Researcher: The target is a bacterial VOC family protein: MSALTQGTHHIGLTVSMLEESTAFFTQILGWKEVFRKPSYPAVFVSDGSIMLTLWQVKSNHRMEFDRRSNVGLHHLALGVANEETLQQIHQKIADSGLRIEFPPEDVGDGPSKHMMCYEPSGIRVEFLCKGN

The starting minibinder is: SLNMSPAEWLDMLTRAYPIFQKYEDNNLKPSDLPEDDQKLVLAILKEILLYAGGDEVADFVREEIKKFKKALGQ

Computed backbone of the complex, before any changes:
Amino acid sequence: MSALTQGTHHIGLTVSMLEESTAFFTQILGWKEVFRKPSYPAVFVSDGSIMLTLWQVKSNHRMEFDRRSNVGLHHLALGVANEETLQQIHQKIADSGLRIEFPPEDVGDGPSKHMMCYEPSGIRVEFLCKGN
Amino acid sequence: SLNMSPAEWLDMLTRAYPIFQKYEDNNLKPSDLPEDDQKLVLAILKEILLYAGGDEVADFVREEIKKFKKALGQ
Repeated sequence: MSALTQGTHHIGLTVSMLEESTAFFTQILGWKEVFRKPSYPAVFVSDGSIMLTLWQVKSNHRMEFDRRSNVGLHHLALGVANEETLQQIHQKIADSGLRIEFPPEDVGDGPSKHMMCYEPSGIRVEFLCKGN
Repeated sequence: SLNMSPAEWLDMLTRAYPIFQKYEDNNLKPSDLPEDDQKLVLAILKEILLYAGGDEVADFVREEIKKFKKALGQ
């Protein structure tokens, strides 16, 4: 039996710093903002391949992102076309002052490469390219 | 929406979004927009509904769809 689903339609993320998280996708990664509902507030962003929906956390008793202690997202991995793009993303994130867990390095013995950072709301984000 | 390339899909969303922002920011009625803009906004609202997660944003989008359908005689 083949899989009953056809991949990821979208992902909803609760974020603590909505405008800064939006700018991470639009200003650093070149995604487009395609919708917002200011009263929630929420913002939808896309690179054309996937939509992420970003939702401002509403509670003062919020849990910070913590892959080790919170059930939920461990990381979000975004595919990038090649090593040159990965190096460009790394430079832009470094210039922005956002936390980088590790810069571009081989996945195992390669040829795939990846890097890991944290977007402004603290969600762990990976960028991965298959090898050249 | 289902019969679009990813590039066409994103282009439709990005063309419609400034129109919808202006409509919202100025408290317009759908009939205040040119008919072609009404059609484009209706198309994007139907698409956005798929992503709204079944809560208050989805309720808002459903109500806007009704308003635009009424203006277009649908």

Modeller: All structures and binding outcomes here are computed predictions, not measurements.

Researcher: Is the I48Y/D55M variant predicted to be a stronger binder?

Modeller: No, weaker. The binder's I48, in helix 2, rests against target F35 and F44, while its loop residue D55 only grazes target Y40. The variant has no reliable pose, but tyrosine may be too bulky beside those phenylalanines.

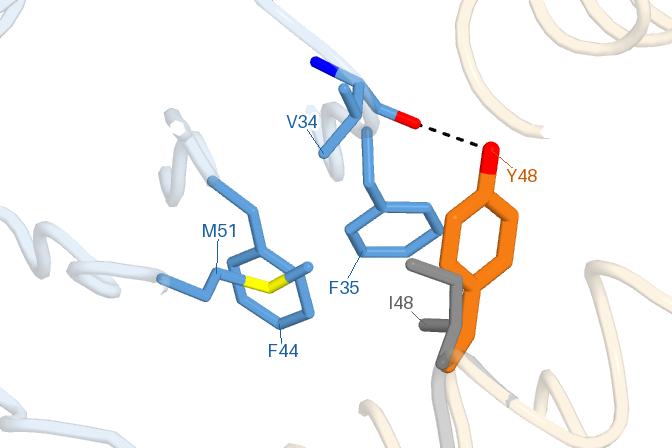
I48Y near target V34, F35, F44 and M51, with the old side chain gray, the new one orange and target residues blue. Only one of the repeated predictions is pictured each time, with dashes for its possible hydrogen bonds; a bond that most other predictions lack is treated as absent in the text.

Researcher: Does I48M/A52G/D55G/F60H bind more tightly in the model than the starting baseline?

Modeller: No, predicted binding is weaker, and its placement is uncertain. Besides replacing I48, it alters F60, which leans on target K37 from helix 3. Glycines at 52 and 55 might loosen the binder's loop, though no edit can be singled out.

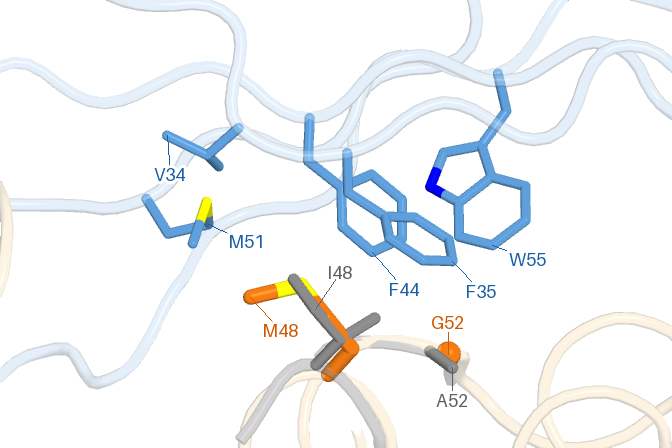
I48M and A52G with target V34, F35, F44, M51 and W55.

Researcher: What is Y17K/Y51F expected to do to binding?

Modeller: It weakens it greatly, leaving no dependable pose. The binder's Y17, in helix 1, hydrogen-bonds to target E33 and lies along V34 and F35. Its Y51, in helix 2, meets target H9, H10, F44 and M51. Losing the ring at 17, the hydroxyl at 51, or both could be responsible.

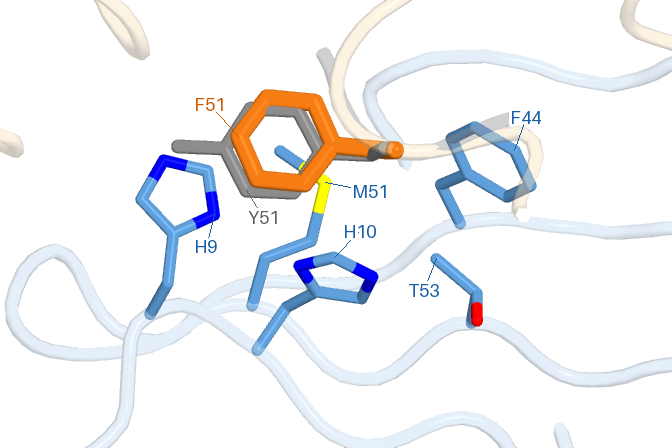
Y51F with target H9, H10, F44, M51 and T53.

Researcher: Is L10Y/E56L predicted to improve on the baseline?

Modeller: No, it's a large step backward, with no trustworthy pose. The binder's L10, in helix 1, touches target K32 and G48. Its E56, in helix 3, contacts target Y40 and forms a salt bridge with target K58. Leucine cannot keep that bridge, and tyrosine may crowd position 10.

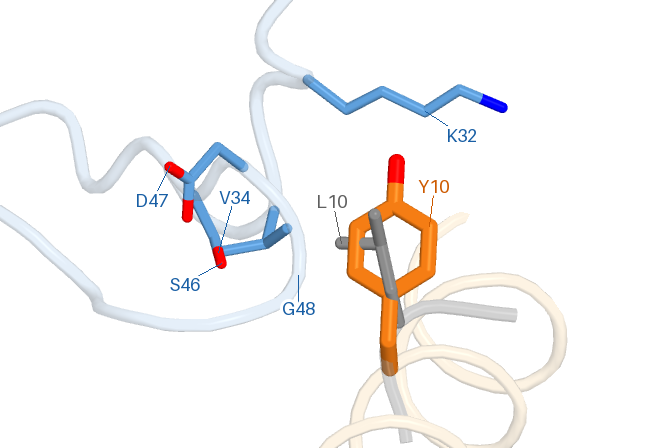
L10Y with target K32, V34, S46, D47 and G48.

Researcher: Is I48W/Y51Q neutral for predicted binding?

Modeller: No, it's highly detrimental, and the model cannot place it with confidence. Both original binder residues contact target F44. Enlarging one while removing the other's ring plausibly spoils the fit around that hydrophobic patch.

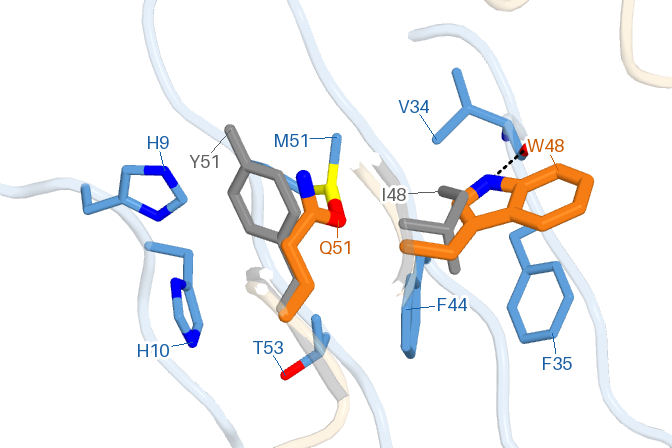
I48W and Y51Q with target H9, H10, V34, F35, F44, M51 and T53.

Researcher: Is Y17H/E24M expected to be a stronger binder?

Modeller: Yes, stronger, and it becomes the baseline. Like tyrosine, the binder's H17 hydrogen-bonds to target E33 and lies against V34 and F35. Further along helix 1, M24 brushes target R36, where E24 had no lasting contact, and the binder's Q21 gains a hydrogen bond to R36's backbone. The smaller ring may let the helix settle closer, but either edit could contribute.

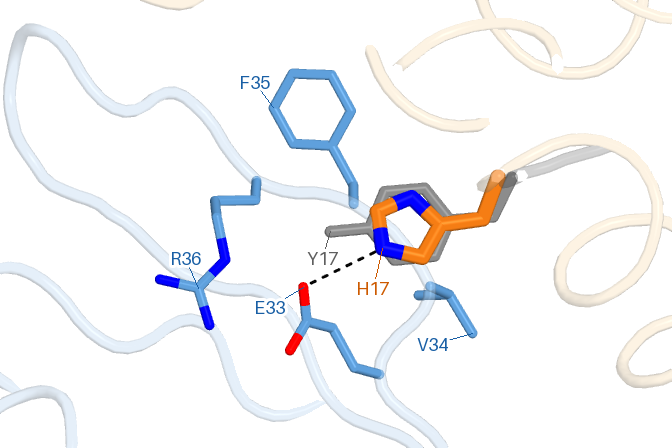
Y17H with target E33, V34, F35 and R36.

Researcher: Is L50K/K69E predicted to bind more tightly than that baseline?

Modeller: Yes, more tightly, so both edits carry forward. Binder position 50, in helix 2, only skims target H9 and H10 before and after, and 69, in helix 3, makes no lasting contact. The contacts don't explain the gain.

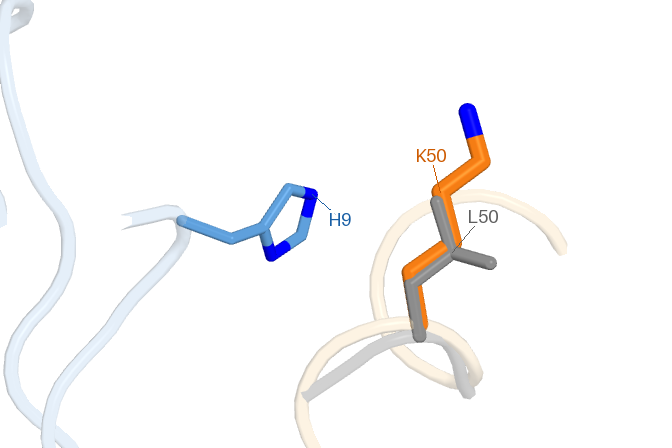
L50K beside target H9.

Researcher: What does L10Y/L13Q do to predicted binding?

Modeller: It weakens it sharply. The binder's Y10 keeps leucine's contacts with target K32, S46 and G48, reaches D47 and hydrogen-bonds to the S46 backbone. Q13 still meets target V34, as L13 did, but puts a polar group against a hydrophobic one. The binder's T14 gains contact with K32, yet its W9 loses target S46, G48 and M51. The new contacts seem not to compensate for dislodging that tryptophan.

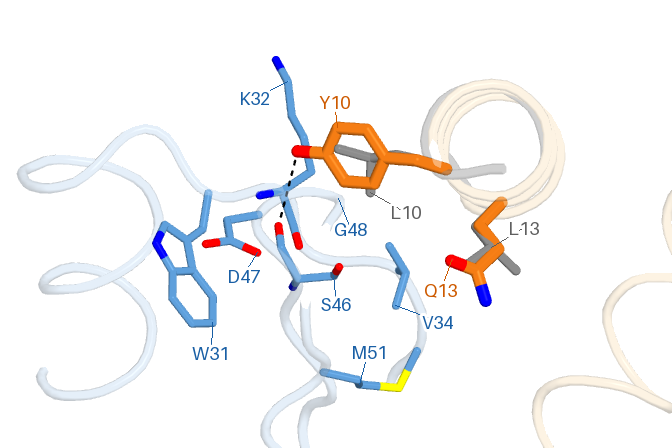
L10Y and L13Q with target W31, K32, V34, S46, D47, G48 and M51.

Researcher: Does the model rate L10S/L13Y an improvement?

Modeller: No, a major step backward, with no credible pose. Serine offers less surface to target K32, S46 and G48, while tyrosine may be too large against V34. Both leucines seem well sized, although neither is changed alone.

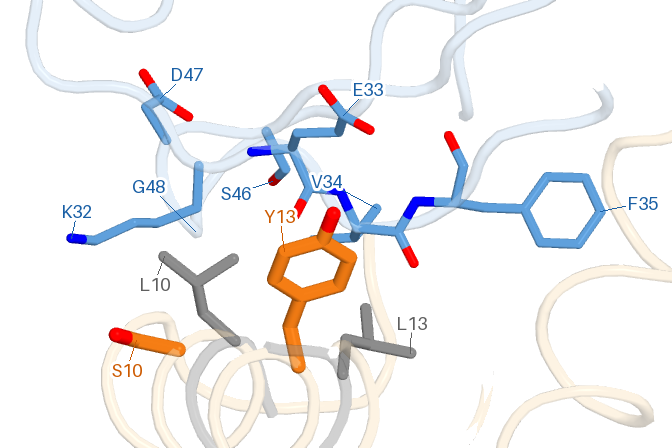
L10S and L13Y, laid onto the baseline's pose, with target K32, E33, V34, F35, S46, D47 and G48.

Researcher: Is P6K/L13M/Q21Y/E56F a neutral change in the predictions?

Modeller: No, it's very detrimental, and the pose is unresolved. The binder's P6 and Q21 only lightly touch target G48 and R36, but L13 covers V34 and E56 pairs with target K58. Losing that salt bridge is one candidate among several.

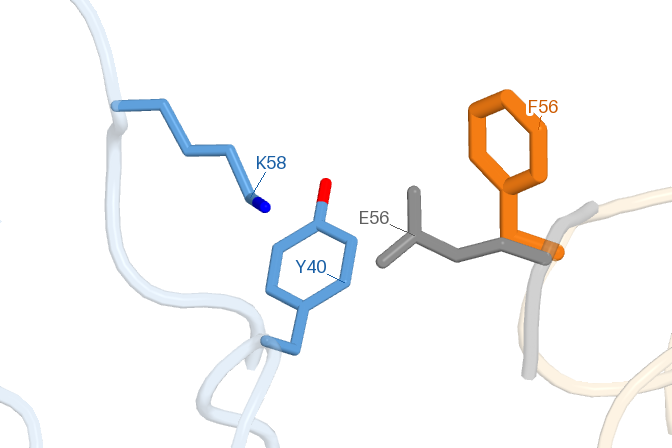
E56F, laid onto the baseline's pose, with target Y40 and K58.

Researcher: Is S5T/D25K/A52M/V57L a stronger binder by prediction?

Modeller: Yes, stronger, and it's the new baseline. In the binder's loop, A52 hardly reached target F44 and W55, whereas M52 nestles against F35 and F44. In helix 3, L57 keeps valine's contacts with target K37, Y40 and W55 but gives up F35. The binder's D55 now hydrogen-bonds to Y40, its E56 leaves Y40, and its Q21 rests against R36. Positions 5 and 25 make no lasting target contact. Methionine filling space beside the phenylalanines is a plausible cause, though not isolated.

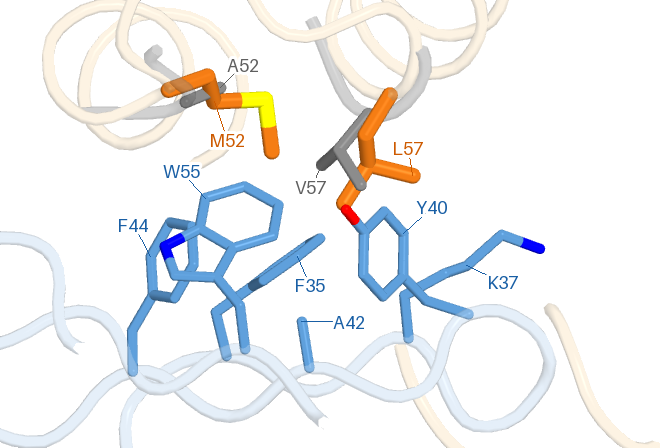
A52M and V57L with target F35, K37, Y40, A42, F44 and W55.

Researcher: Is Y51Q/M52W expected to bind more tightly than this baseline?

Modeller: No, far more weakly, with no reliable placement. The binder again loses its ring against target H9, H10, F44 and M51, and rigid tryptophan may not fit where methionine adapts to F35 and F44.

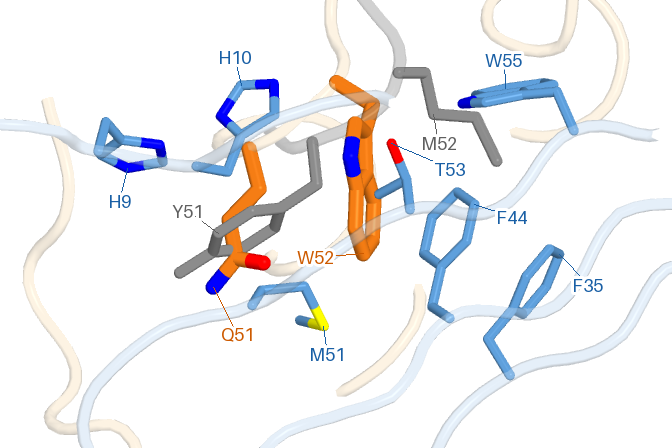
Y51Q and M52W, laid onto the baseline's pose, with target H9, H10, F35, F44, M51, T53 and W55.

Researcher: What does the model say H17R/L57K does to binding?

Modeller: It weakens it severely, and no convincing pose emerges. The binder's H17 lies along target E33 through R36, and L57 against K37, Y40 and W55. Although arginine could pair with E33, both edits bring positive charge near the target's own R36 or K37, which may be unfavorable.

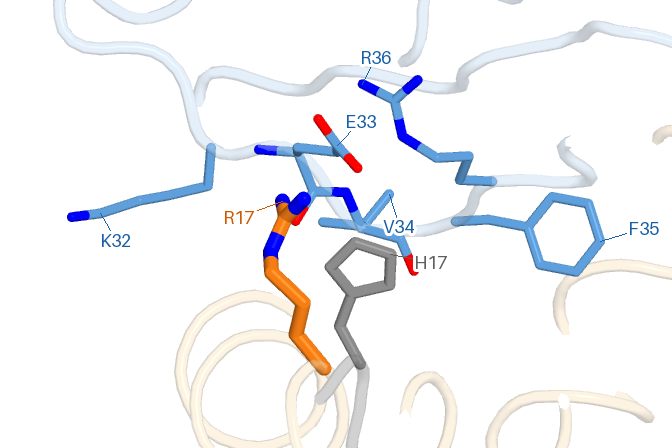
H17R, laid onto the baseline's pose, with target K32, E33, V34, F35 and R36.

Researcher: Is K50Q/L57Y a predicted improvement?

Modeller: No, a big step backward, with an uncertain pose. The binder's K50 is marginal to target H9 and H10, so suspicion falls more on 57, where tyrosine may overfill the space among target K37, Y40 and W55.

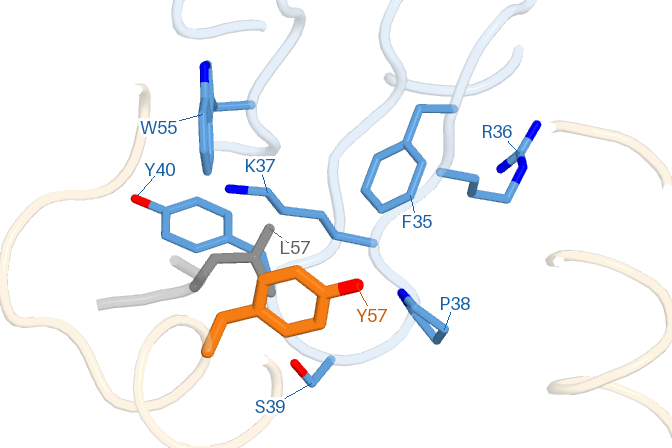
L57Y with target F35, R36, K37, P38, S39, Y40 and W55.

Researcher: Is K22E/I44A expected to be neutral?

Modeller: No, it's beneficial, and it becomes the baseline. Neither binder position, 22 in helix 1 or 44 in helix 2, holds a contact with the target before or after. However, the binder's I48 gains target V34, and its V61 gains F35. A small repacking of the helices might be responsible.

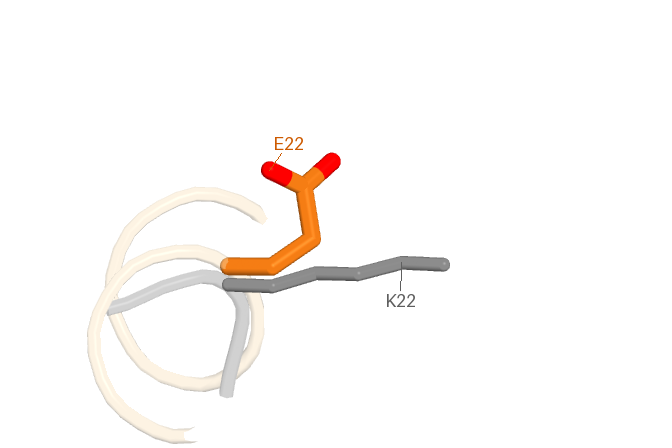
K22E, with no target residue close enough to draw.

Researcher: Is L10R/K50A predicted to be a stronger binder?

Modeller: No, weaker. The binder's R10 keeps target G48 but loses leucine's contacts with K32 and S46, perhaps repelled by the lysine. Its W9 loses S46 and G48, and its I48 loses V34. A50 skims target H9 and H10 as K50 did, and a new hydrogen bond from the binder's E56 to Y40 apparently doesn't compensate.

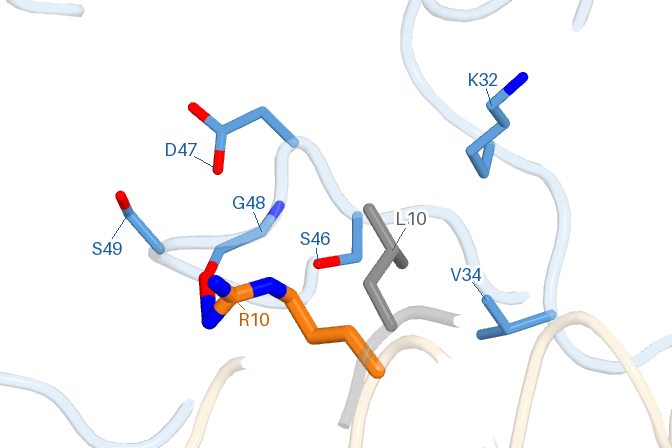
L10R with target K32, V34, S46, D47, G48 and S49.

Researcher: Which design is best overall?

Modeller: The one carrying S5T/Y17H/K22E/E24M/D25K/I44A/L50K/A52M/V57L/K69E. It has a confidently modelled interface and is predicted to bind far better than the start.

Its sequence is: SLNMTPAEWLDMLTRAHPIFQEYMKNNLKPSDLPEDDQKLVLAALKEILKYMGGDELADFVREEIKKFEKALGQ

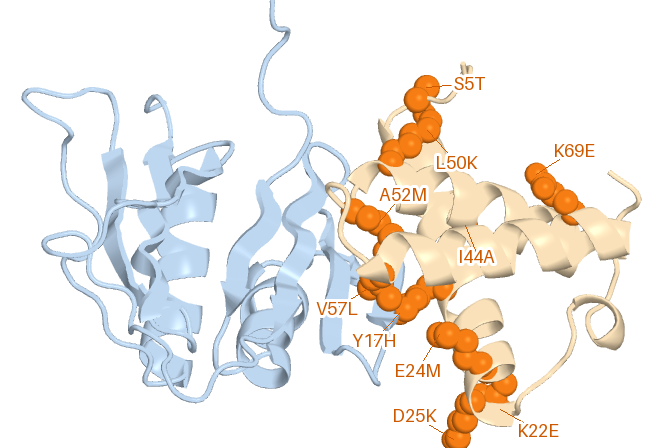
The final complex, with the target pale blue, the binder pale orange and side chains that differ from the start as orange spheres.

Researcher: What does this target want from a binder?

Modeller: The predictions favor hydrophobic side chains of fitting size across its strands, with hydrogen bonds alongside. In helix 1, that means W9 against target S46, G48 and M51, with leucines at 10 and 13 covering K32 and V34. Position 17 suits a ring that can hydrogen-bond to target E33, and Q21 reaches the R36 backbone.

Around target F35 and F44, they favor the binder's aliphatic I48, M52 and V61, with Y51 extending to the target's histidines. Toward target K37, Y40 and W55, they favor the binder's D55 as a hydrogen-bond partner, a medium aliphatic residue at 57, and F60.

Since the edits come in groups, the cautions are inferences. The predictions disfavor large aromatics at binder positions 10, 13, 48, 52 and 57, lysine or arginine at 10, 17 and 57, replacing Y51, hydrophobic replacements for E56, and changes that pull W9 off the target.